# Editing a minibinder against an ASCH domain-containing protein

The site on this target, an ASCH domain-containing protein from Thermoplasmata, posed a mixed chemical problem. Aromatic side chains lay among arginines, lysines and small polar residues, so a binder had to cover nonpolar surface while accommodating the charges and hydrogen-bonding groups beside it. No binder was made or assayed; all structures and binding effects were predicted.

Target sequence: MRERSVPVNFTVESLEKPLGERRVKATIRSRGYIRKHGLKPGEKIEVKYRRKRVGFAVIIKVRRMSYDDLYNPEVFQKAGFTSADELIKVVKGFFSWQWRRIKAGKQKMYFIEFRWI

Starting 90-residue minibinder: DEEAKDLLEFLKNLNLKEFKKDEEMWEEFLLNIKDFVEEYFPDELKGVDIDKYDHSFYKNPDGDFIFVATSPDGKVIEINLTKSLRRLLQ

Here is the predicted structure of the unmutated complex.
């Protein structure tokens, strides 16, 4: 229902300015994150930086992605980074023991694209 | 089982208190543990879908890592992940 929004929190320092400028259009998360929060196209999210509200957005796409997709400029730029290496440092932290599986193509990540309201 | 070995090794080196300080990484870690438990230890979940449960993870006095899923009405599922991993890897 429209009366609630899902909080999506960002903590990476380099994203503060891109978030405030509405230049972040996507985030990359685990399957568990998608399932826990019910993230799907049309869902309203509350975008936060270090627990402080930045604004609201609507999810427009949720898709599986591979390790190689991290090198796609459309992916890392929408996530708010200027290079694949910057994005990889962040995403690697979300996948701990699973990073080897991600690199080998044995496990997928999820690209959550959103539009600011 | 290569992923189970990787997880056990990760846990051996984990400073839980320091790791929890990054809220974003902590939330993802908990959810990755939940997915791992669902895939590798489904019988220990007794057929319960824990996606919407509250999840927690702690180290007990014996040094074992415990995953806990708590339903909104207070039902608790508790898994000694350390012991379950060791059994799997025997």

A script chose the edits, all in the binder. Each mutant was built from and compared with the current lead, initially the starting design.

## 1. F10→H

Binder F10, in helix 1, rested against target S96 and W97. F10→H, when placed in the current lead, left predicted binding about where it was, and was not kept. Histidine retained the W97 contact, suggesting that a smaller, more polar ring could serve here.

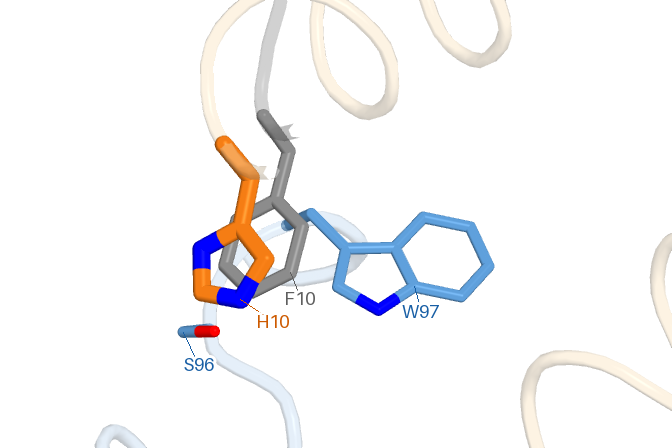
Binder F10→H, with the old side chain in gray, the new one in orange, and target S96 and W97 in blue. Each close-up shows one of several predicted models, with close polar atoms joined by dashes; the text counts only contacts that most of the models share.

## 2. D22→F and F29→L

Binder loop residue D22 hydrogen-bonded to target T11, and binder F29, in helix 3, lay against target W97. The predicted consequence of D22→F with F29→L was weaker binding, and both were discarded. Leucine still reached W97, but the new phenylalanine only grazed T11, and salt bridges to target R29 and R31 disappeared elsewhere. These polar losses may have mattered, though neither edit was isolated.

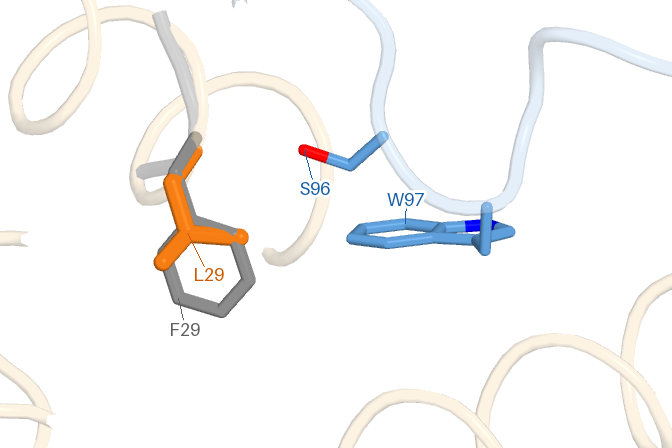
Binder F29→L beside target S96 and W97.

## 3. E24→K and E28→M

In helix 3, binder E24 and E28 both formed salt bridges with target R29 and touched target F94, while hydrogen-bonding to target T11 and S30, respectively. Given E24→K and E28→M, the mutant was expected to fall short of the current lead in binding, and was set aside. Those polar bonds vanished, and methionine touched only F94. A lysine near R29, with no neighboring glutamate to offset the repulsion, was a plausible cause.

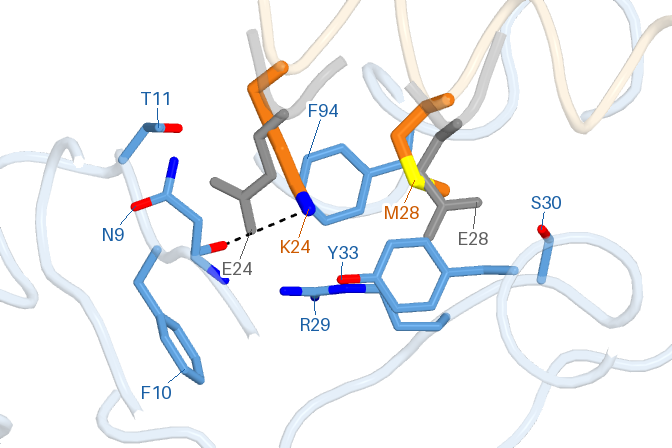
Binder E24→K and E28→M among target T11, R29, S30, Y33 and F94.

## 4. D6→E, E28→P and K52→Q

Binder D6 paired with target R100, binder E28 with target R29, and binder loop residue K52 hydrogen-bonded to the target backbone at R35 and K36. Placing D6→E, E28→P and K52→Q in the current lead shifted predicted binding unfavorably, so none was retained. Both salt bridges were lost, proline touched only target F94, and glutamine kept the K36 bond. Proline, which lacks a backbone amide hydrogen, may also have strained helix 3.

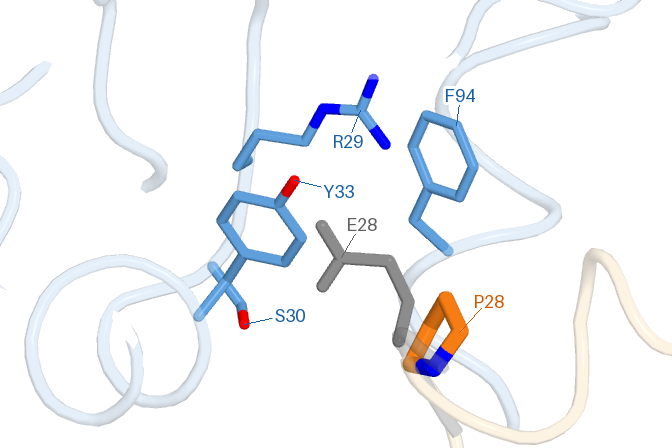
Binder E28→P beside target R29, S30, Y33 and F94.

## 5. E24→H

Besides pairing with target R29, binder E24 hydrogen-bonded to the side chain and backbone of target T11. With E24→H, computed binding held, and the lead stood. Histidine gave up those bonds but stayed against T11 and gained a hydrogen bond to R29, which perhaps compensated.

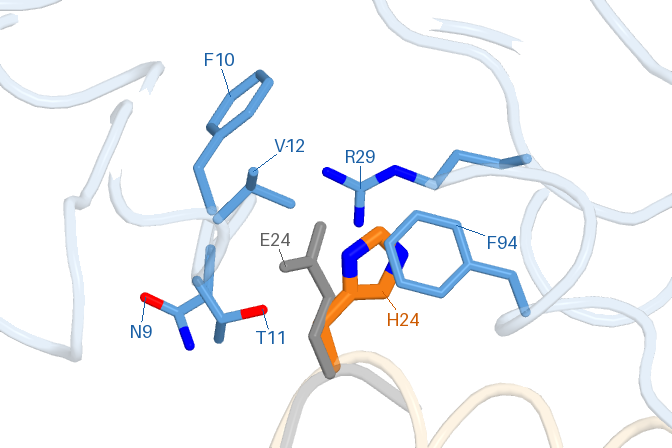
Binder E24→H near target T11, R29 and F94.

## 6. K52→T

Binder K52 reached the backbone of target R35 and K36. Given K52→T, the mutant was expected to bind about as well as the current lead, and did not replace it. The shorter threonine merely brushed K36, implying that the lysine's hydrogen bonds contributed little.

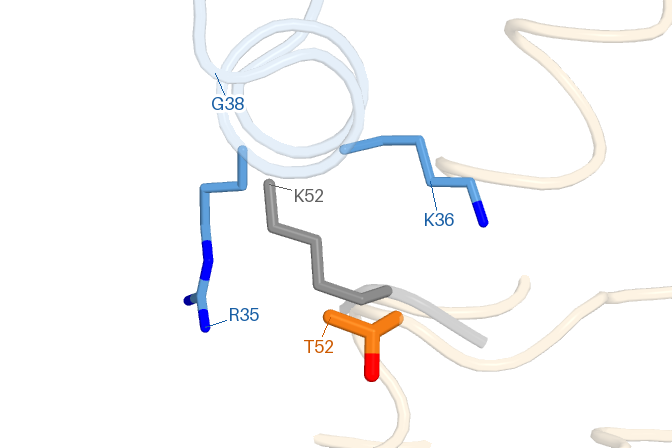
Binder K52→T near target R35, K36 and G38.

## 7. E27→P, D35→F and K52→L

Binder E27 touched target Y33 and hydrogen-bonded to target H37. Binder D35 engaged target R31 and the G32 backbone, and binder K52 the target backbone at R35 and K36. Introducing E27→P, D35→F and K52→L shifted predicted binding far downward, and the mutant was dropped. It could not be placed reliably on the target, so its contacts were unknown. Disruption of helix 3 by proline was one possible cause.

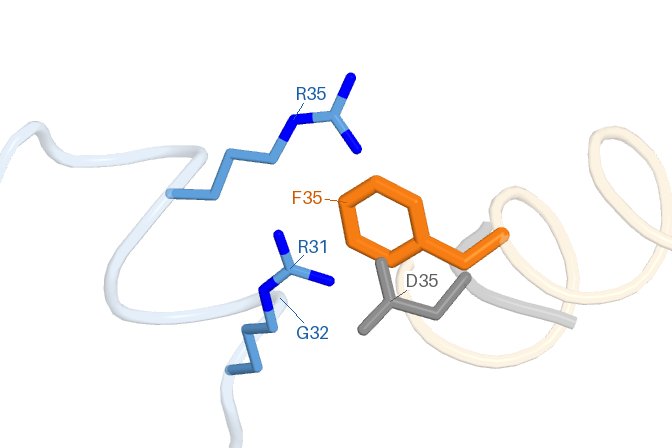
Binder D35→F with target R31, G32 and R35.

## 8. E24→K and L31→V

Binder E24 bonded to target T11 and R29, while binder L31, in helix 3, covered target G32, Y33 and K36. E24→K with L31→V had little consequence for modelled binding, and the lead was unchanged. Valine covered the same residues as leucine. Lysine again approached R29, but unlike in mutant 3, binder E28 remained and may have buffered the repulsion. Binder D35 also gained a salt bridge to target R35.

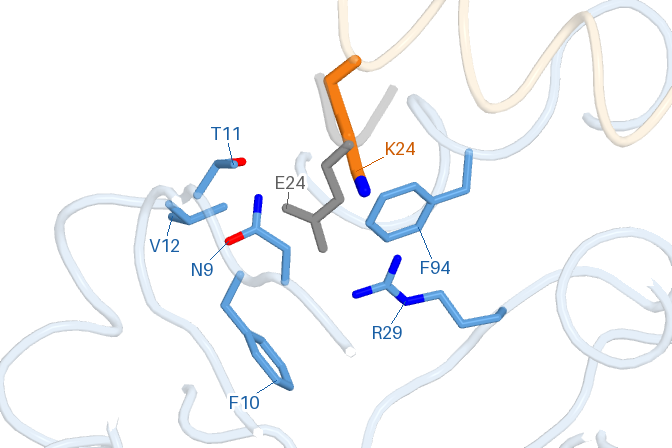
Binder E24→K near target T11, R29 and F94.

## 9. E3→W, L7→M and E28→L

In helix 1, binder E3 hydrogen-bonded to target W97 and paired with target R101, and binder L7 touched W97. Binder E28 engaged target R29, S30, Y33 and F94. Given E3→W, L7→M and E28→L, the mutant was expected to bind less well than the current lead, and was discarded. Methionine preserved the W97 contact, but the new tryptophan touched only R101, and leucine kept its packing while losing the bonds to R29 and S30. The combined polar losses may have gone uncompensated.

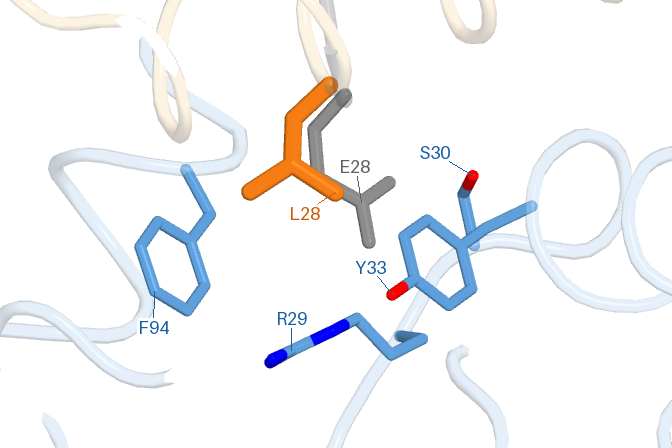
Binder E28→L beside target R29, S30, Y33 and F94.

## 10. M25→R

Binder M25, in helix 3, lay against target G93 and F94. M25→R, when placed in the current lead, shifted predicted binding favorably, and this mutant became the lead. Arginine touched only G93 and formed no salt bridge, so its own contacts did not explain the gain. The effect may have been indirect, since binder F36 now met target W97 and binder D35 paired with target R35.

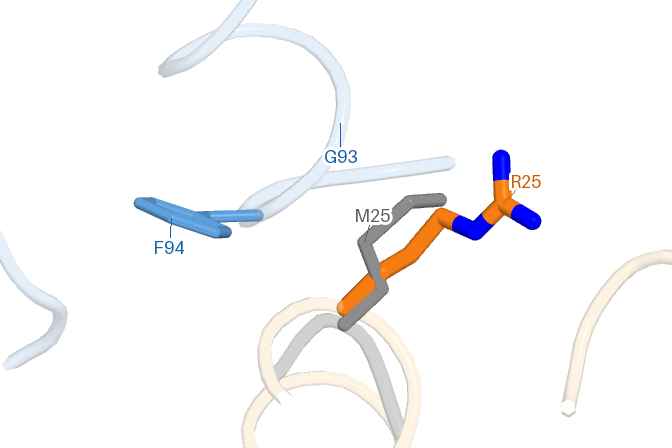
Binder M25→R beside target G93 and F94.

## 11. F10→H, E23→Q and N32→S

Binder F10 touched target S96 and W97. In helix 3, binder E23 paired with target R51, and binder N32 hydrogen-bonded to target Q98 and the F94 backbone. The computed consequence of F10→H, E23→Q and N32→S was poorer binding, and none was kept. Histidine retained W97, serine kept the Q98 bond but not the backbone bond, and glutamine made only a hydrogen bond to R51. Losing that salt bridge may have contributed.

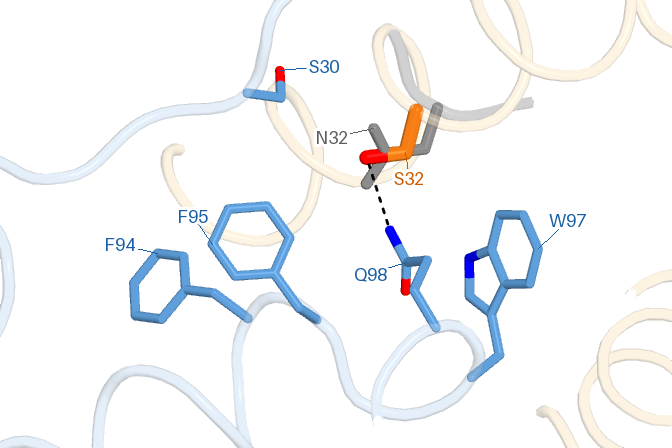
Binder N32→S among target S30, F94, W97 and Q98.

## 12. E24→Q

Binder E24 still bonded to target T11 and R29. Given E24→Q, the mutant was expected to roughly equal the current lead in binding, and was not adopted. Glutamine preserved the T11 hydrogen bonds and lay against target R29 and F94, suggesting that the negative charge was dispensable.

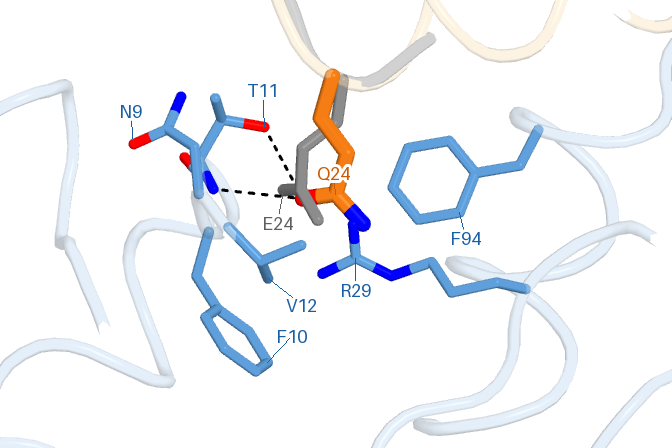
Binder E24→Q near target T11, R29 and F94.

## 13. E28→M and K59→Q

Binder E28 bonded to target R29 and S30 and touched target Y33 and F94, whereas binder K59, in strand 1, had no stable contact. Placing E28→M and K59→Q in the current lead shifted predicted binding favorably, and both were carried forward. Methionine nestled against all of the glutamate's partners and target F95, while glutamine made no lasting contact. Broader packing by the flexible methionine was the likelier cause, although it was not isolated. Its contacts had been much sparser in mutant 3, beside binder K24.

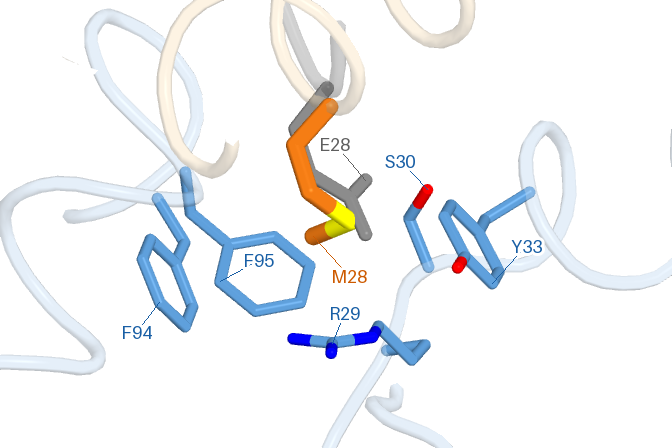
Binder E28→M among target R29, S30, Y33, F94 and F95.

## 14. F19→Y and K52→R

Binder F19, in helix 2, grazed target S96, and binder K52 now only brushed target K36. With F19→Y and K52→R, modelled binding worsened, and the lead stood. Tyrosine gained a hydrogen bond to S96, arginine found no steady partner, and binder E3 and N32 lost hydrogen bonds. These contacts gave no clear explanation.

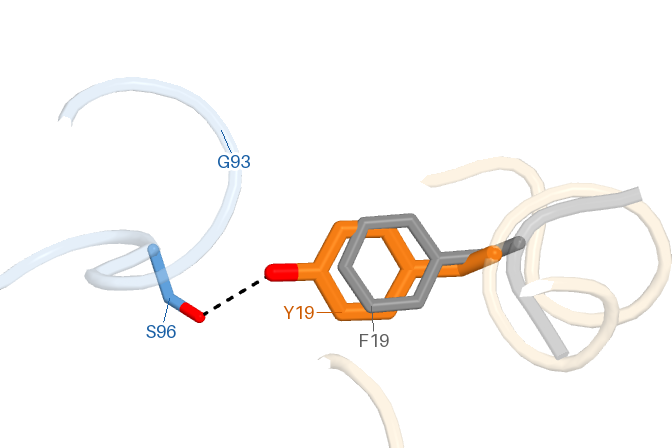
Binder F19→Y near target G93 and S96.

## 15. E23→R, N32→D and F36→E

Binder E23 paired with target R51, binder N32 hydrogen-bonded to target S30, Q98 and the F94 backbone, and binder F36 lay against target W97. Given E23→R, N32→D and F36→E, the mutant was expected to fall far short of the current lead in binding, and was discarded. Arginine lost R51, aspartate kept the S30 and Q98 bonds, and glutamate sat against W97. The broken salt bridge and a charge in place of aromatic packing were plausible liabilities.

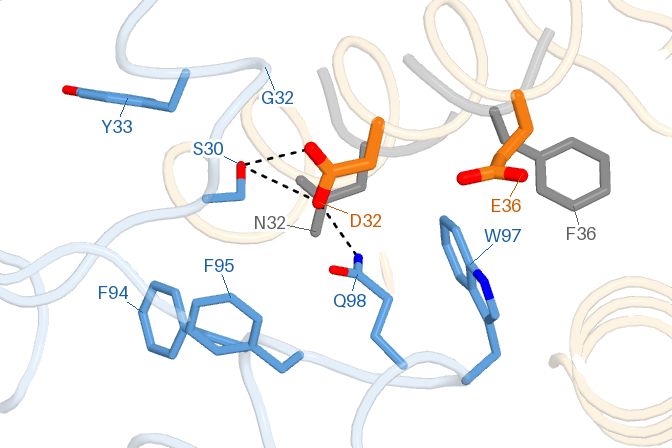
Binder N32→D and F36→E among target S30, F94, W97 and Q98.

## 16. E24→Q, L31→I and N32→D

Binder E24 bonded to target T11 and R29, binder L31 touched target Y33 and K36, and binder N32 bonded to target S30, Q98 and the F94 backbone. Introducing E24→Q, L31→I and N32→D shifted predicted binding favorably, making this mutant the lead. Glutamine kept the T11 bonds, isoleucine added contact with target G32, and aspartate retained S30 and Q98. Packing and charge placement may both have helped, but no single edit could be credited. The presence of N32→D here pointed to its companions as the problem in mutant 15.

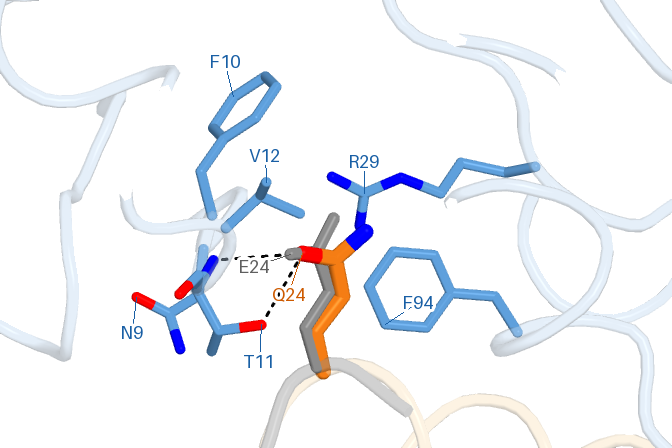
Binder E24→Q beside target T11, R29 and F94.

## 17. E38→R and D51→F

Binder E38, in helix 3, had no persistent contact, and binder loop residue D51 skimmed target K36. The predicted consequence of E38→R with D51→F was weaker binding, and neither was kept. Phenylalanine settled against K36, but arginine came close to target R35, and binder M28 lost contact with target Y33. Charge repulsion may have outweighed the added packing.

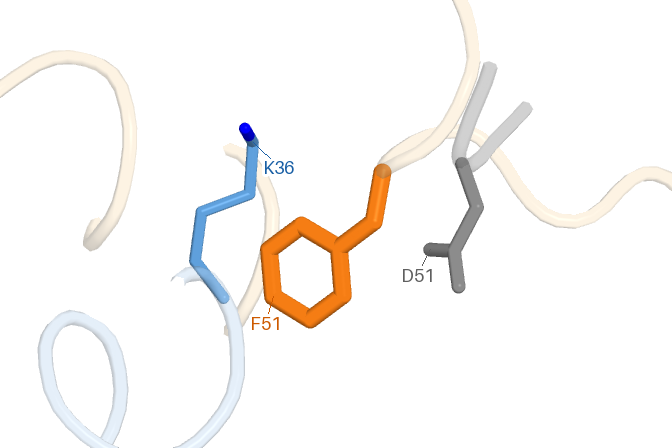
Binder D51→F beside target K36.

## The final design and the target's preferences

Mutant 16 was the best overall, with far better predicted binding than the starting design and a confidently modelled interface. It carried E24→Q, M25→R, E28→M, L31→I, N32→D and K59→Q.

Final sequence: DEEAKDLLEFLKNLNLKEFKKDEQRWEMFLIDIKDFVEEYFPDELKGVDIDKYDHSFYQNPDGDFIFVATSPDGKVIEINLTKSLRRLLQ

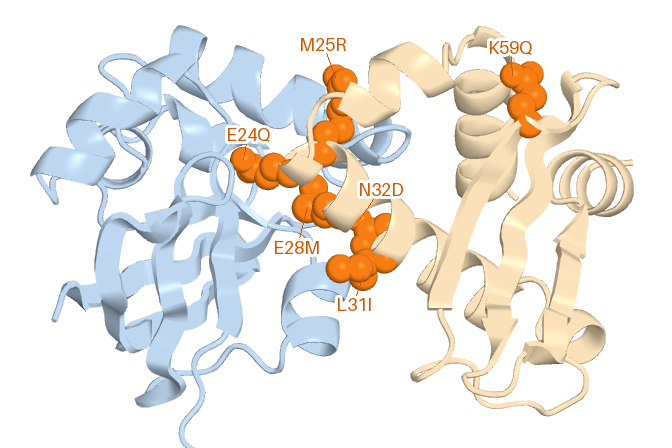
The final complex, with the target in pale blue, the binder in pale orange, and side chains that differ from the start as orange spheres.

The predictions favored an interface carried mainly by binder helix 3. Its nonpolar part placed a flexible methionine at position 28 against target Y33, F94 and F95, and an aliphatic residue at 31 against target G32, Y33 and K36. Hydrophobic binder residues L7, F10, F29, I33 and F36 surrounded target W97, with histidine tolerated at 10.

Around this packing, the predictions favored hydrogen-bonding side chains at binder position 24, toward target T11, and at 32, toward target S30 and Q98, although 24 accepted several substitutions. Arginine was preferred to methionine at 25 for unclear reasons. The best design retained acids at 2, 6 and 23, facing the target's basic R100, K106 and R51.

The features to avoid were less certain, because each came from a mutant with several edits. The predictions disfavored designs with proline in helix 3, an acid replacing binder F36, or loss of the acid at 23. They also disfavored those that added positive charge beside target R35, or beside target R29 without a neighboring acid.